Researcher: An asparagine at the edge of a helix on the target, a YcfA family protein from an Anaerolineae bacterium, meets both CDR1 and CDR3 of our nanobody.

The target sequence is: MRWKNIKARDLQILIGKLDLKDGKNRSAPHRKYWYYLDGKKHHRITLPNIHGGSGSISTGFLQKIRNQLSVTNPQFIDLINCPLSAKEYEKIIRNK

The starting nanobody is: QVQLQESGGGLVQAGSSLRLACAATGSISSLNFIGWYRQAPGKQRGMVAIIARDGSTYYADSVKGRFTISRDNAKNTVYLQMNSLKPEDTATYYCHARYVYYYGDGYDIYDYWGQGTQVTVSS

Computed backbone of the complex, before any changes:
Amino acid sequence: MRWKNIKARDLQILIGKLDLKDGKNRSAPHRKYWYYLDGKKHHRITLPNIHGGSGSISTGFLQKIRNQLSVTNPQFIDLINCPLSAKEYEKIIRNK
Amino acid sequence: QVQLQESGGGLVQAGSSLRLACAATGSISSLNFIGWYRQAPGKQRGMVAIIARDGSTYYADSVKGRFTISRDNAKNTVYLQMNSLKPEDTATYYCHARYVYYYGDGYDIYDYWGQGTQVTVSS
Repeated sequence: MRWKNIKARDLQILIGKLDLKDGKNRSAPHRKYWYYLDGKKHHRITLPNIHGGSGSISTGFLQKIRNQLSVTNPQFIDLINCPLSAKEYEKIIRNK
Repeated sequence: QVQLQESGGGLVQAGSSLRLACAATGSISSLNFIGWYRQAPGKQRGMVAIIARDGSTYYADSVKGRFTISRDNAKNTVYLQMNSLKPEDTATYYCHARYVYYYGDGYDIYDYWGQGTQVTVSS
């Protein structure tokens, strides 16, 4: 499945859905977020500066984000577009 | 094709509550998600709350515990209950819906936006 016009604003859904916590380094060009499992930091996700809203994100950067999320290309799209729930993502991570 | 119309905005004092409504043409049960985004002057439009097809709800950290999104499929309407309003919640609030059509090895994204409703919270 190929990615189509995923914008910085669309990545806000990931932050809200997965309850990602900001690493608080606001001077960096990219922000680091933590996915928590059982109350503990599990893995880090690097996101672009989402101030641009509708700005395009390079395919290479999207691939990096997908790899950090540990999901397939279809799962990545379904995370952003909501068919894949937070609970289903948790199951994916626990089965790794 | 989905059309969205917001209502319920206004000028209120800090600590007050408001309820926004977003009336949709066409069934909202088939959308991937529907919800609310907001834009304050000089800022980018950001997610406030969305409700997914399966009924799951997701919120921005800045509104968790104060705002509640809900859906009434019979009325084809989505609501945002906004409690304990702060001046920082002042923005134009937009209803937003997304539908994704999958085909072969690809997909198409259809985004729908309302015209927005103003919420102004004075101290």

Modeller: That is the target's Asn81, numbering each chain sequentially rather than by an antibody scheme. All structures and binding effects here are computed, not measured, and may be mistaken. Each mutant is compared with the reference, the best nanobody so far.

Researcher: What about changing CDR1's Phe33, which rests on target Ile13 and Cys82, to His?

Modeller: It is predicted to bind more weakly. His33 touches Asn81 and Cys82, but both it and the nanobody's Met47 lose Ile13. The smaller, polar ring probably covers this hydrophobic patch poorly.

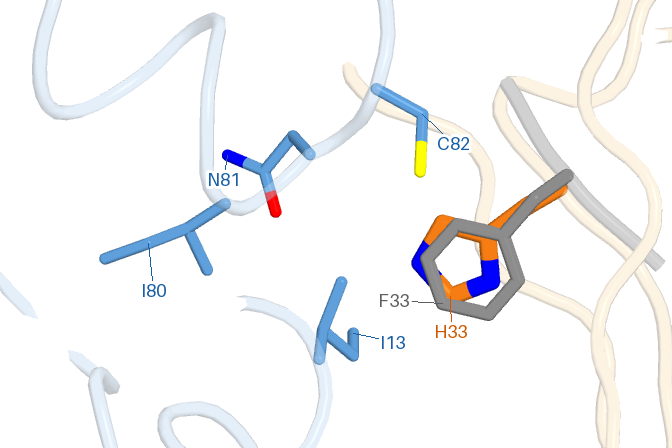
Phe33 to His near target Ile13, Asn81 and Cys82, with the old side chain gray, the new one orange and target residues blue. Dashes in these pictures mark polar contacts in a single prediction; a bond that most other predictions lack is treated as absent in the text.

Researcher: And Ile109 to Arg in CDR3? The isoleucine only grazes target Lys4 and Asn81.

Modeller: Tighter binding is predicted, so this becomes the reference. Arg109 lies against target Asn5, hydrogen bonds to its backbone and forms a salt bridge with Asp10. Its long reach and broad guanidinium group likely suit this polar patch.

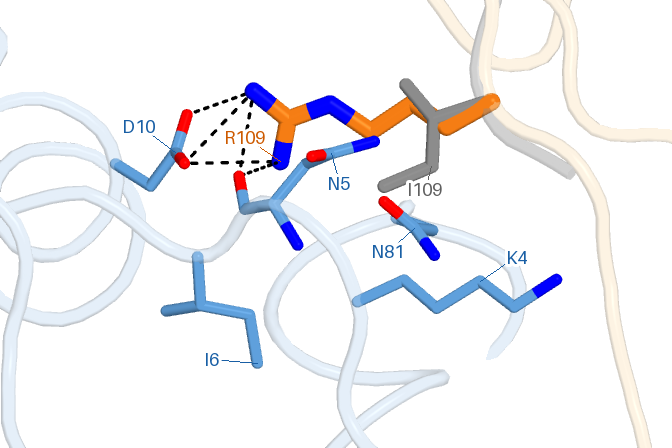
Ile109 to Arg near target Lys4, Asn5 and Asp10.

Researcher: Consider Tyr58 to Phe with Tyr107 to Ala. In CDR2, Tyr58 touches target Lys17 and hydrogen bonds to Ala86's backbone. In CDR3, Tyr107 contacts Met1, Lys4 and Ile77, and hydrogen bonds with Lys4.

Modeller: The pair is predicted to bind far more weakly, and no reliable complex emerges. Losing Tyr58's hydroxyl or Tyr107's ring could each be costly.

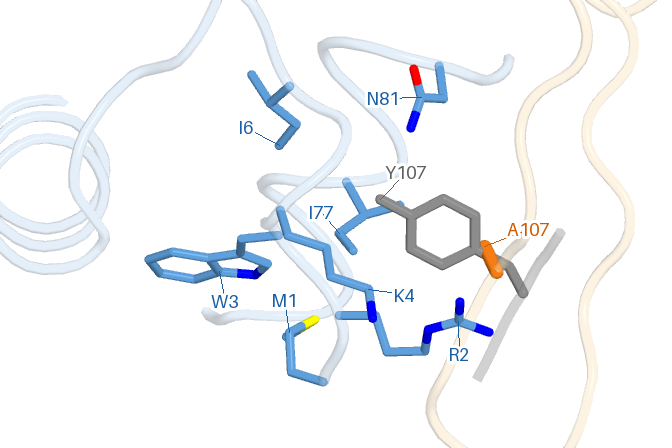
Tyr107 to Ala near target Met1, Lys4 and Ile77.

Researcher: What of Phe33 to Ile, at the Ile13 patch, with Tyr103 to Trp? Tyr103 hydrogen bonds to target Lys4.

Modeller: Predicted binding weakens. Ile33 touches Asn81 and Cys82 but misses Ile13, while Trp103 finds no lasting partner. The nanobody's Asn32 and Arg98 lose their hydrogen bonds to Asn81, with Arg98 turning to Ile80's backbone. Either substitution could be responsible.

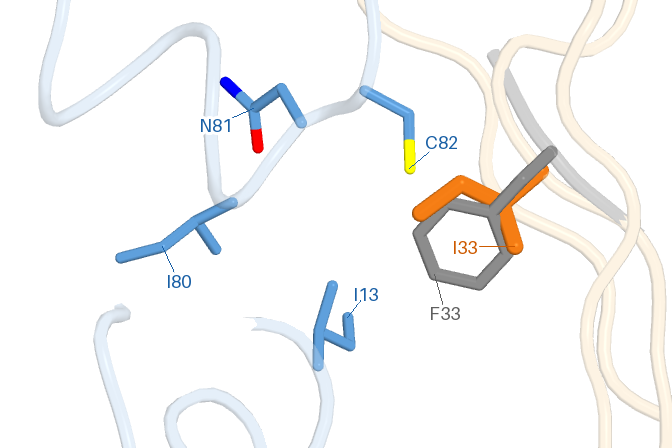
Phe33 to Ile near target Ile13, Asn81 and Cys82.

Researcher: Take Tyr58 to Ile, replacing the ring beside target Lys17 and Ala86.

Modeller: This mutant is expected to bind more weakly. Ile58 sits against Gly16 and Lys17 without the Ala86 hydrogen bond, and Arg98 loses its bond to Asn81. Which change matters is unclear.

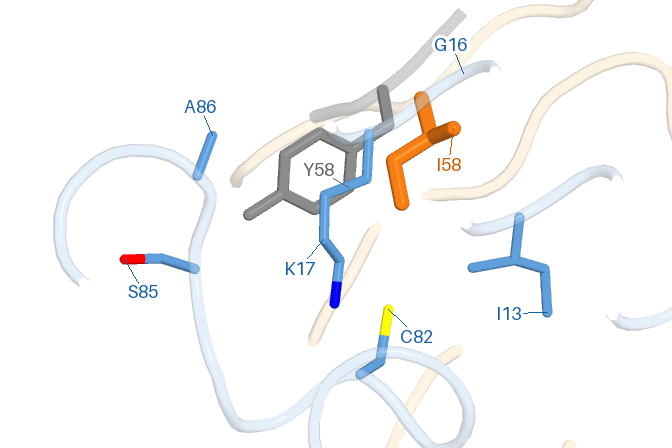
Tyr58 to Ile near target Gly16, Lys17 and Ala86.

Researcher: How about Asn32 to Thr with Arg109 to Tyr? Asn32, in CDR1, hydrogen bonds to target Asn81's backbone, while Arg109 holds Asn5 and Asp10.

Modeller: Predicted binding is about the same, and the reference stays. Thr32 touches Pro83 instead, and Tyr109 keeps the Asn5 contacts without the salt bridge. New contacts, including a hydrogen bond from the nanobody's Asp108 to Asn5, may offset the losses.

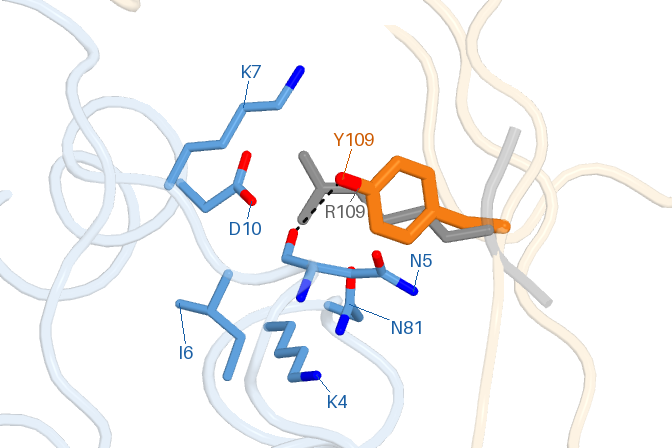
Arg109 to Tyr near target Asn5 and Asp10.

Researcher: And Asn32 to Tyr with Arg98 to Gln? Both original residues hydrogen bond to target Asn81, and CDR3's Arg98 also pairs with Asp10.

Modeller: Much weaker binding is predicted, with no dependable placement of the nanobody. Glutamine removes a charge and tyrosine adds bulk, but their effects cannot be separated.

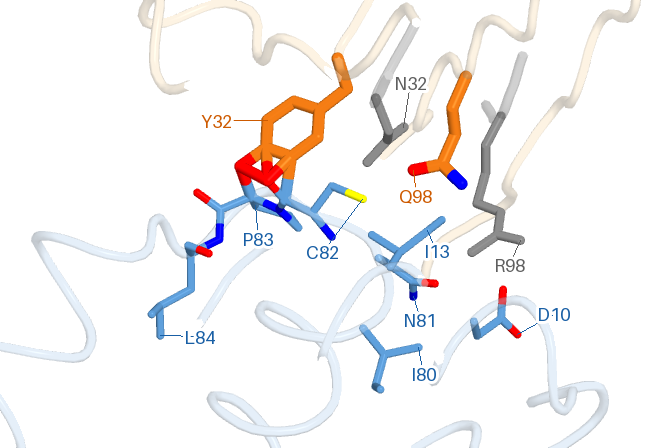
Asn32 to Tyr and Arg98 to Gln near target Asp10, Asn81 and Pro83.

Researcher: What does Asn32 to His do at that contact with target Asn81's backbone?

Modeller: It is predicted to bind more weakly. His32 leans on Pro83 and loses the hydrogen bond, while Arg98 shifts from Asn81 to Ile80's backbone. The ring may disturb the local bonding geometry.

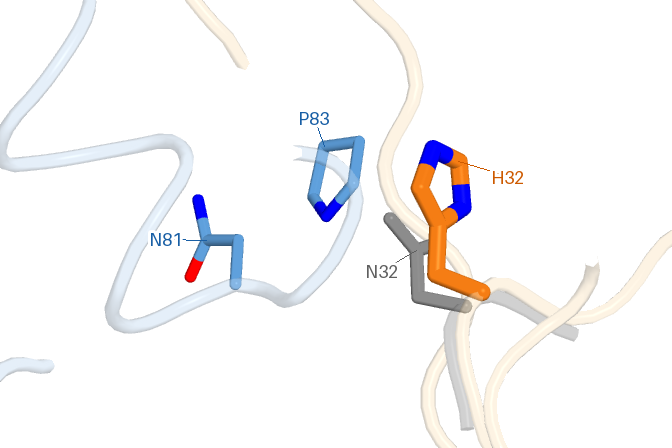
Asn32 to His near target Asn81 and Pro83.

Researcher: In CDR2, Asp54 just brushes target Ser85. What about Asp54 to Glu?

Modeller: The prediction is essentially unchanged, so Asp54 stays. Glu54 only skims Cys82 and Ser85, probably too peripheral for extra length to matter.

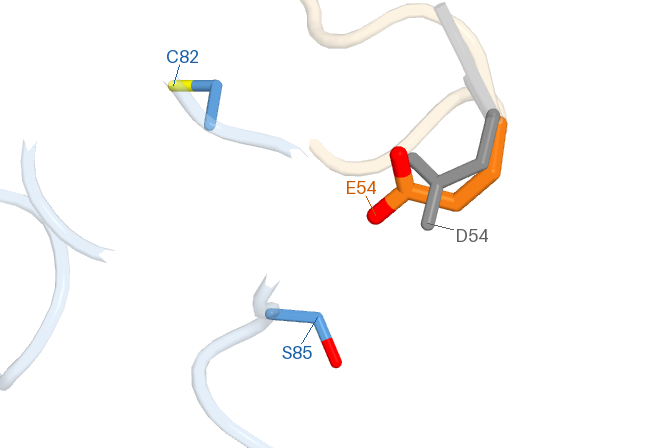
Asp54 to Glu near target Cys82 and Ser85.

Researcher: Suppose we change Tyr58, with its contacts to target Lys17 and Ala86, to Leu.

Modeller: That mutant is predicted to bind far more weakly. It yields no trustworthy complex, so there are no contacts to explain why leucine fares so differently from isoleucine.

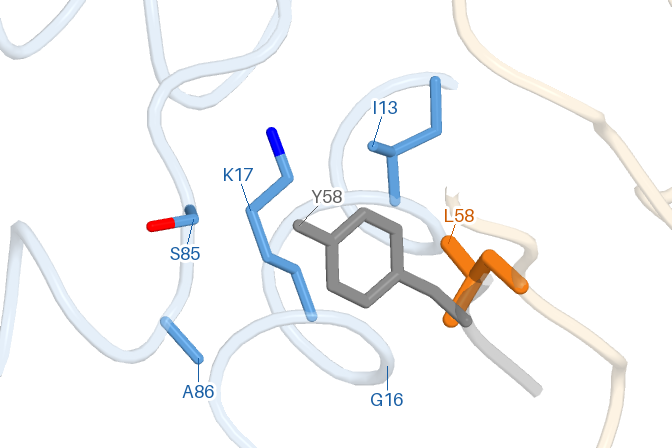
Tyr58 to Leu near target Gly16, Lys17 and Ala86.

Researcher: What about Arg98 to His, where arginine links target Asp10 and Asn81?

Modeller: Predicted binding falls sharply. His98 hydrogen bonds to Asn81's backbone, but the salt bridge disappears, as do framework contacts with target Arg9 and Ile13. Short and mostly neutral, histidine probably cannot replace arginine's reach and charge.

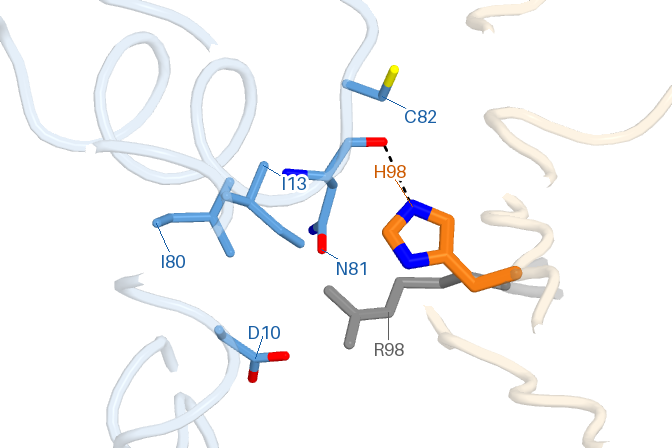
Arg98 to His near target Asp10 and Asn81.

Researcher: Take Ser56 to Asp with Tyr58 to Val, both in CDR2. Ser56 hardly meets target Ser85, while Tyr58 contacts Lys17 and Ala86.

Modeller: Together they are predicted to bind more tightly, and both enter the reference. Asp56 remains marginal, and Val58 nestles against Gly16 and Lys17, as isoleucine does. Valine's compactness or the added charge might help, but the contacts don't explain the gain.

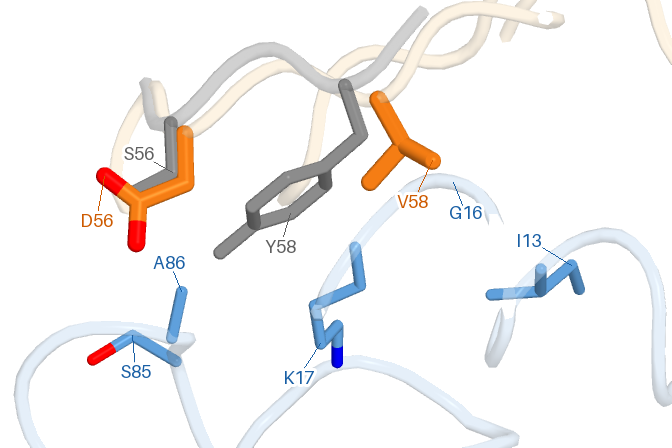
Tyr58 to Val and Ser56 to Asp near target Gly16, Lys17 and Ser85.

Researcher: How does Phe33 to His fare in this reference, where Phe33 still covers target Ile13 and Cys82?

Modeller: Weaker binding is again predicted. His33 keeps only Cys82, and Met47 again loses Ile13, suggesting that phenylalanine supports the neighbouring packing too.

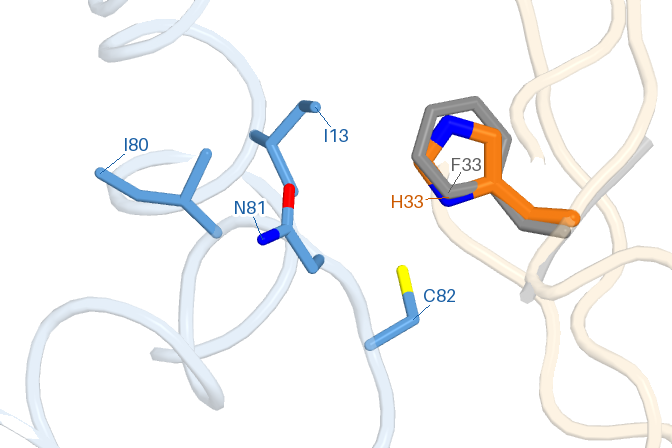
Phe33 to His near target Ile13 and Cys82.

Researcher: And Arg109 to Lys? Arginine bonds to target Asn5's backbone and pairs with Asp10.

Modeller: Lysine is predicted to bind much more weakly, although it keeps both interactions. Framework contacts slip, Gln44 with target Gly52 and Met47 with Ile13, but that hardly explains so large a drop. Charge alone seems insufficient here.

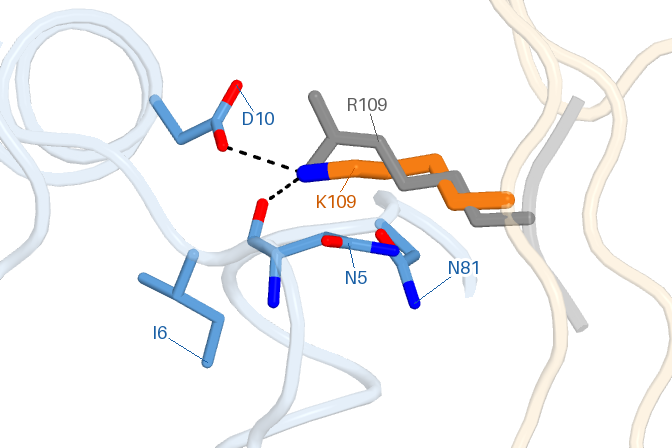
Arg109 to Lys near target Asn5 and Asp10.

Researcher: What of Phe33 to Val with Tyr107 to Trp? Phe33 covers target Ile13 and Cys82, while Tyr107 now touches Arg2 and Ile77 and bonds to the backbones of Arg2 and Lys4.

Modeller: Binding is expected to be far weaker, and no convincing complex forms. Valine may underfill its patch, or tryptophan may fit poorly without tyrosine's hydroxyl.

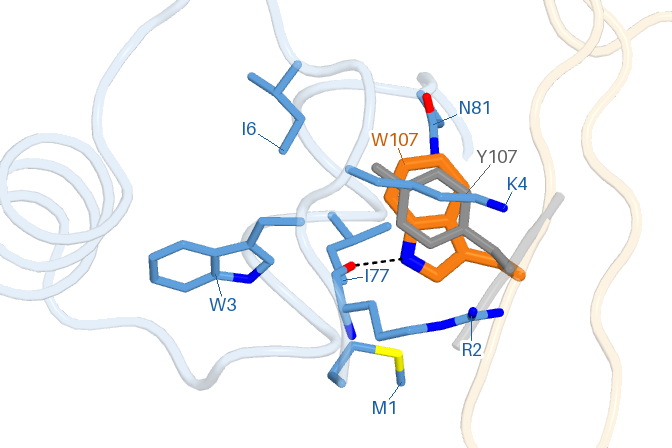
Tyr107 to Trp near target Arg2, Lys4 and Ile77.

Researcher: And Tyr102 to Lys in CDR3? The tyrosine lies against target Ile77 and hydrogen bonds to Asp78.

Modeller: This mutant is predicted to bind more tightly and becomes the reference. Lys102 forms a salt bridge with Asp78, and that charge pairing probably outweighs the lost ring contact. The nanobody's Phe33 also gains Asn81, and its Arg45 backbone hydrogen bonds to target Arg9.

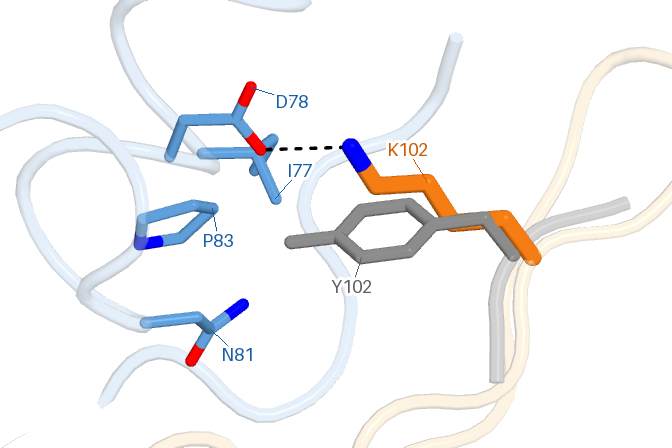
Tyr102 to Lys near target Ile77 and Asp78.

Researcher: Which design is best overall?

Modeller: The one carrying Ile109 to Arg, Ser56 to Asp, Tyr58 to Val and Tyr102 to Lys. It is predicted to bind far more tightly than the start, with a confidently modelled interface.

Its sequence is: QVQLQESGGGLVQAGSSLRLACAATGSISSLNFIGWYRQAPGKQRGMVAIIARDGDTVYADSVKGRFTISRDNAKNTVYLQMNSLKPEDTATYYCHARYVYKYGDGYDRYDYWGQGTQVTVSS

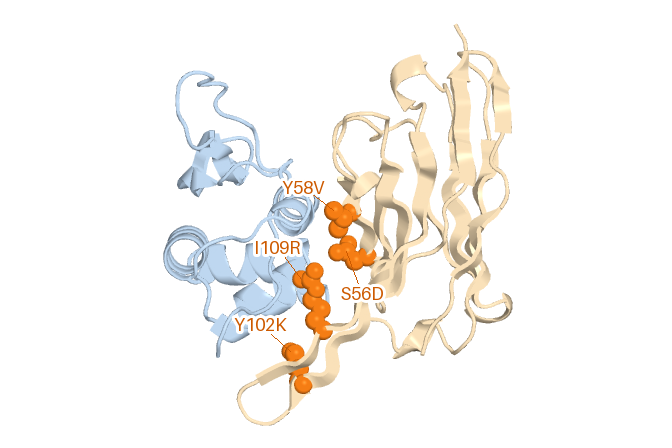
The final complex, with the target pale blue, the nanobody pale orange and side chains that differ from the start as orange spheres.

Researcher: So what does this target want from a binder?

Modeller: The predictions favor positive side chains facing its acids: Arg98 and Arg109 at Asp10, and Lys102 at Asp78. They favor Phe33 over the target's Ile13 and Cys82, beside framework Met47 and CDR2's Ile50, and Asn32 bonding to Asn81's backbone. Tyr107 stays against the target's N-terminus, though its substitutions are never tested alone, and Val58 is favored only in company with Asp56. The predictions argue against histidine at nanobody positions 32, 33 or 98, lone isoleucine or leucine substitutions at 58, and treating lysine as interchangeable with arginine at 109.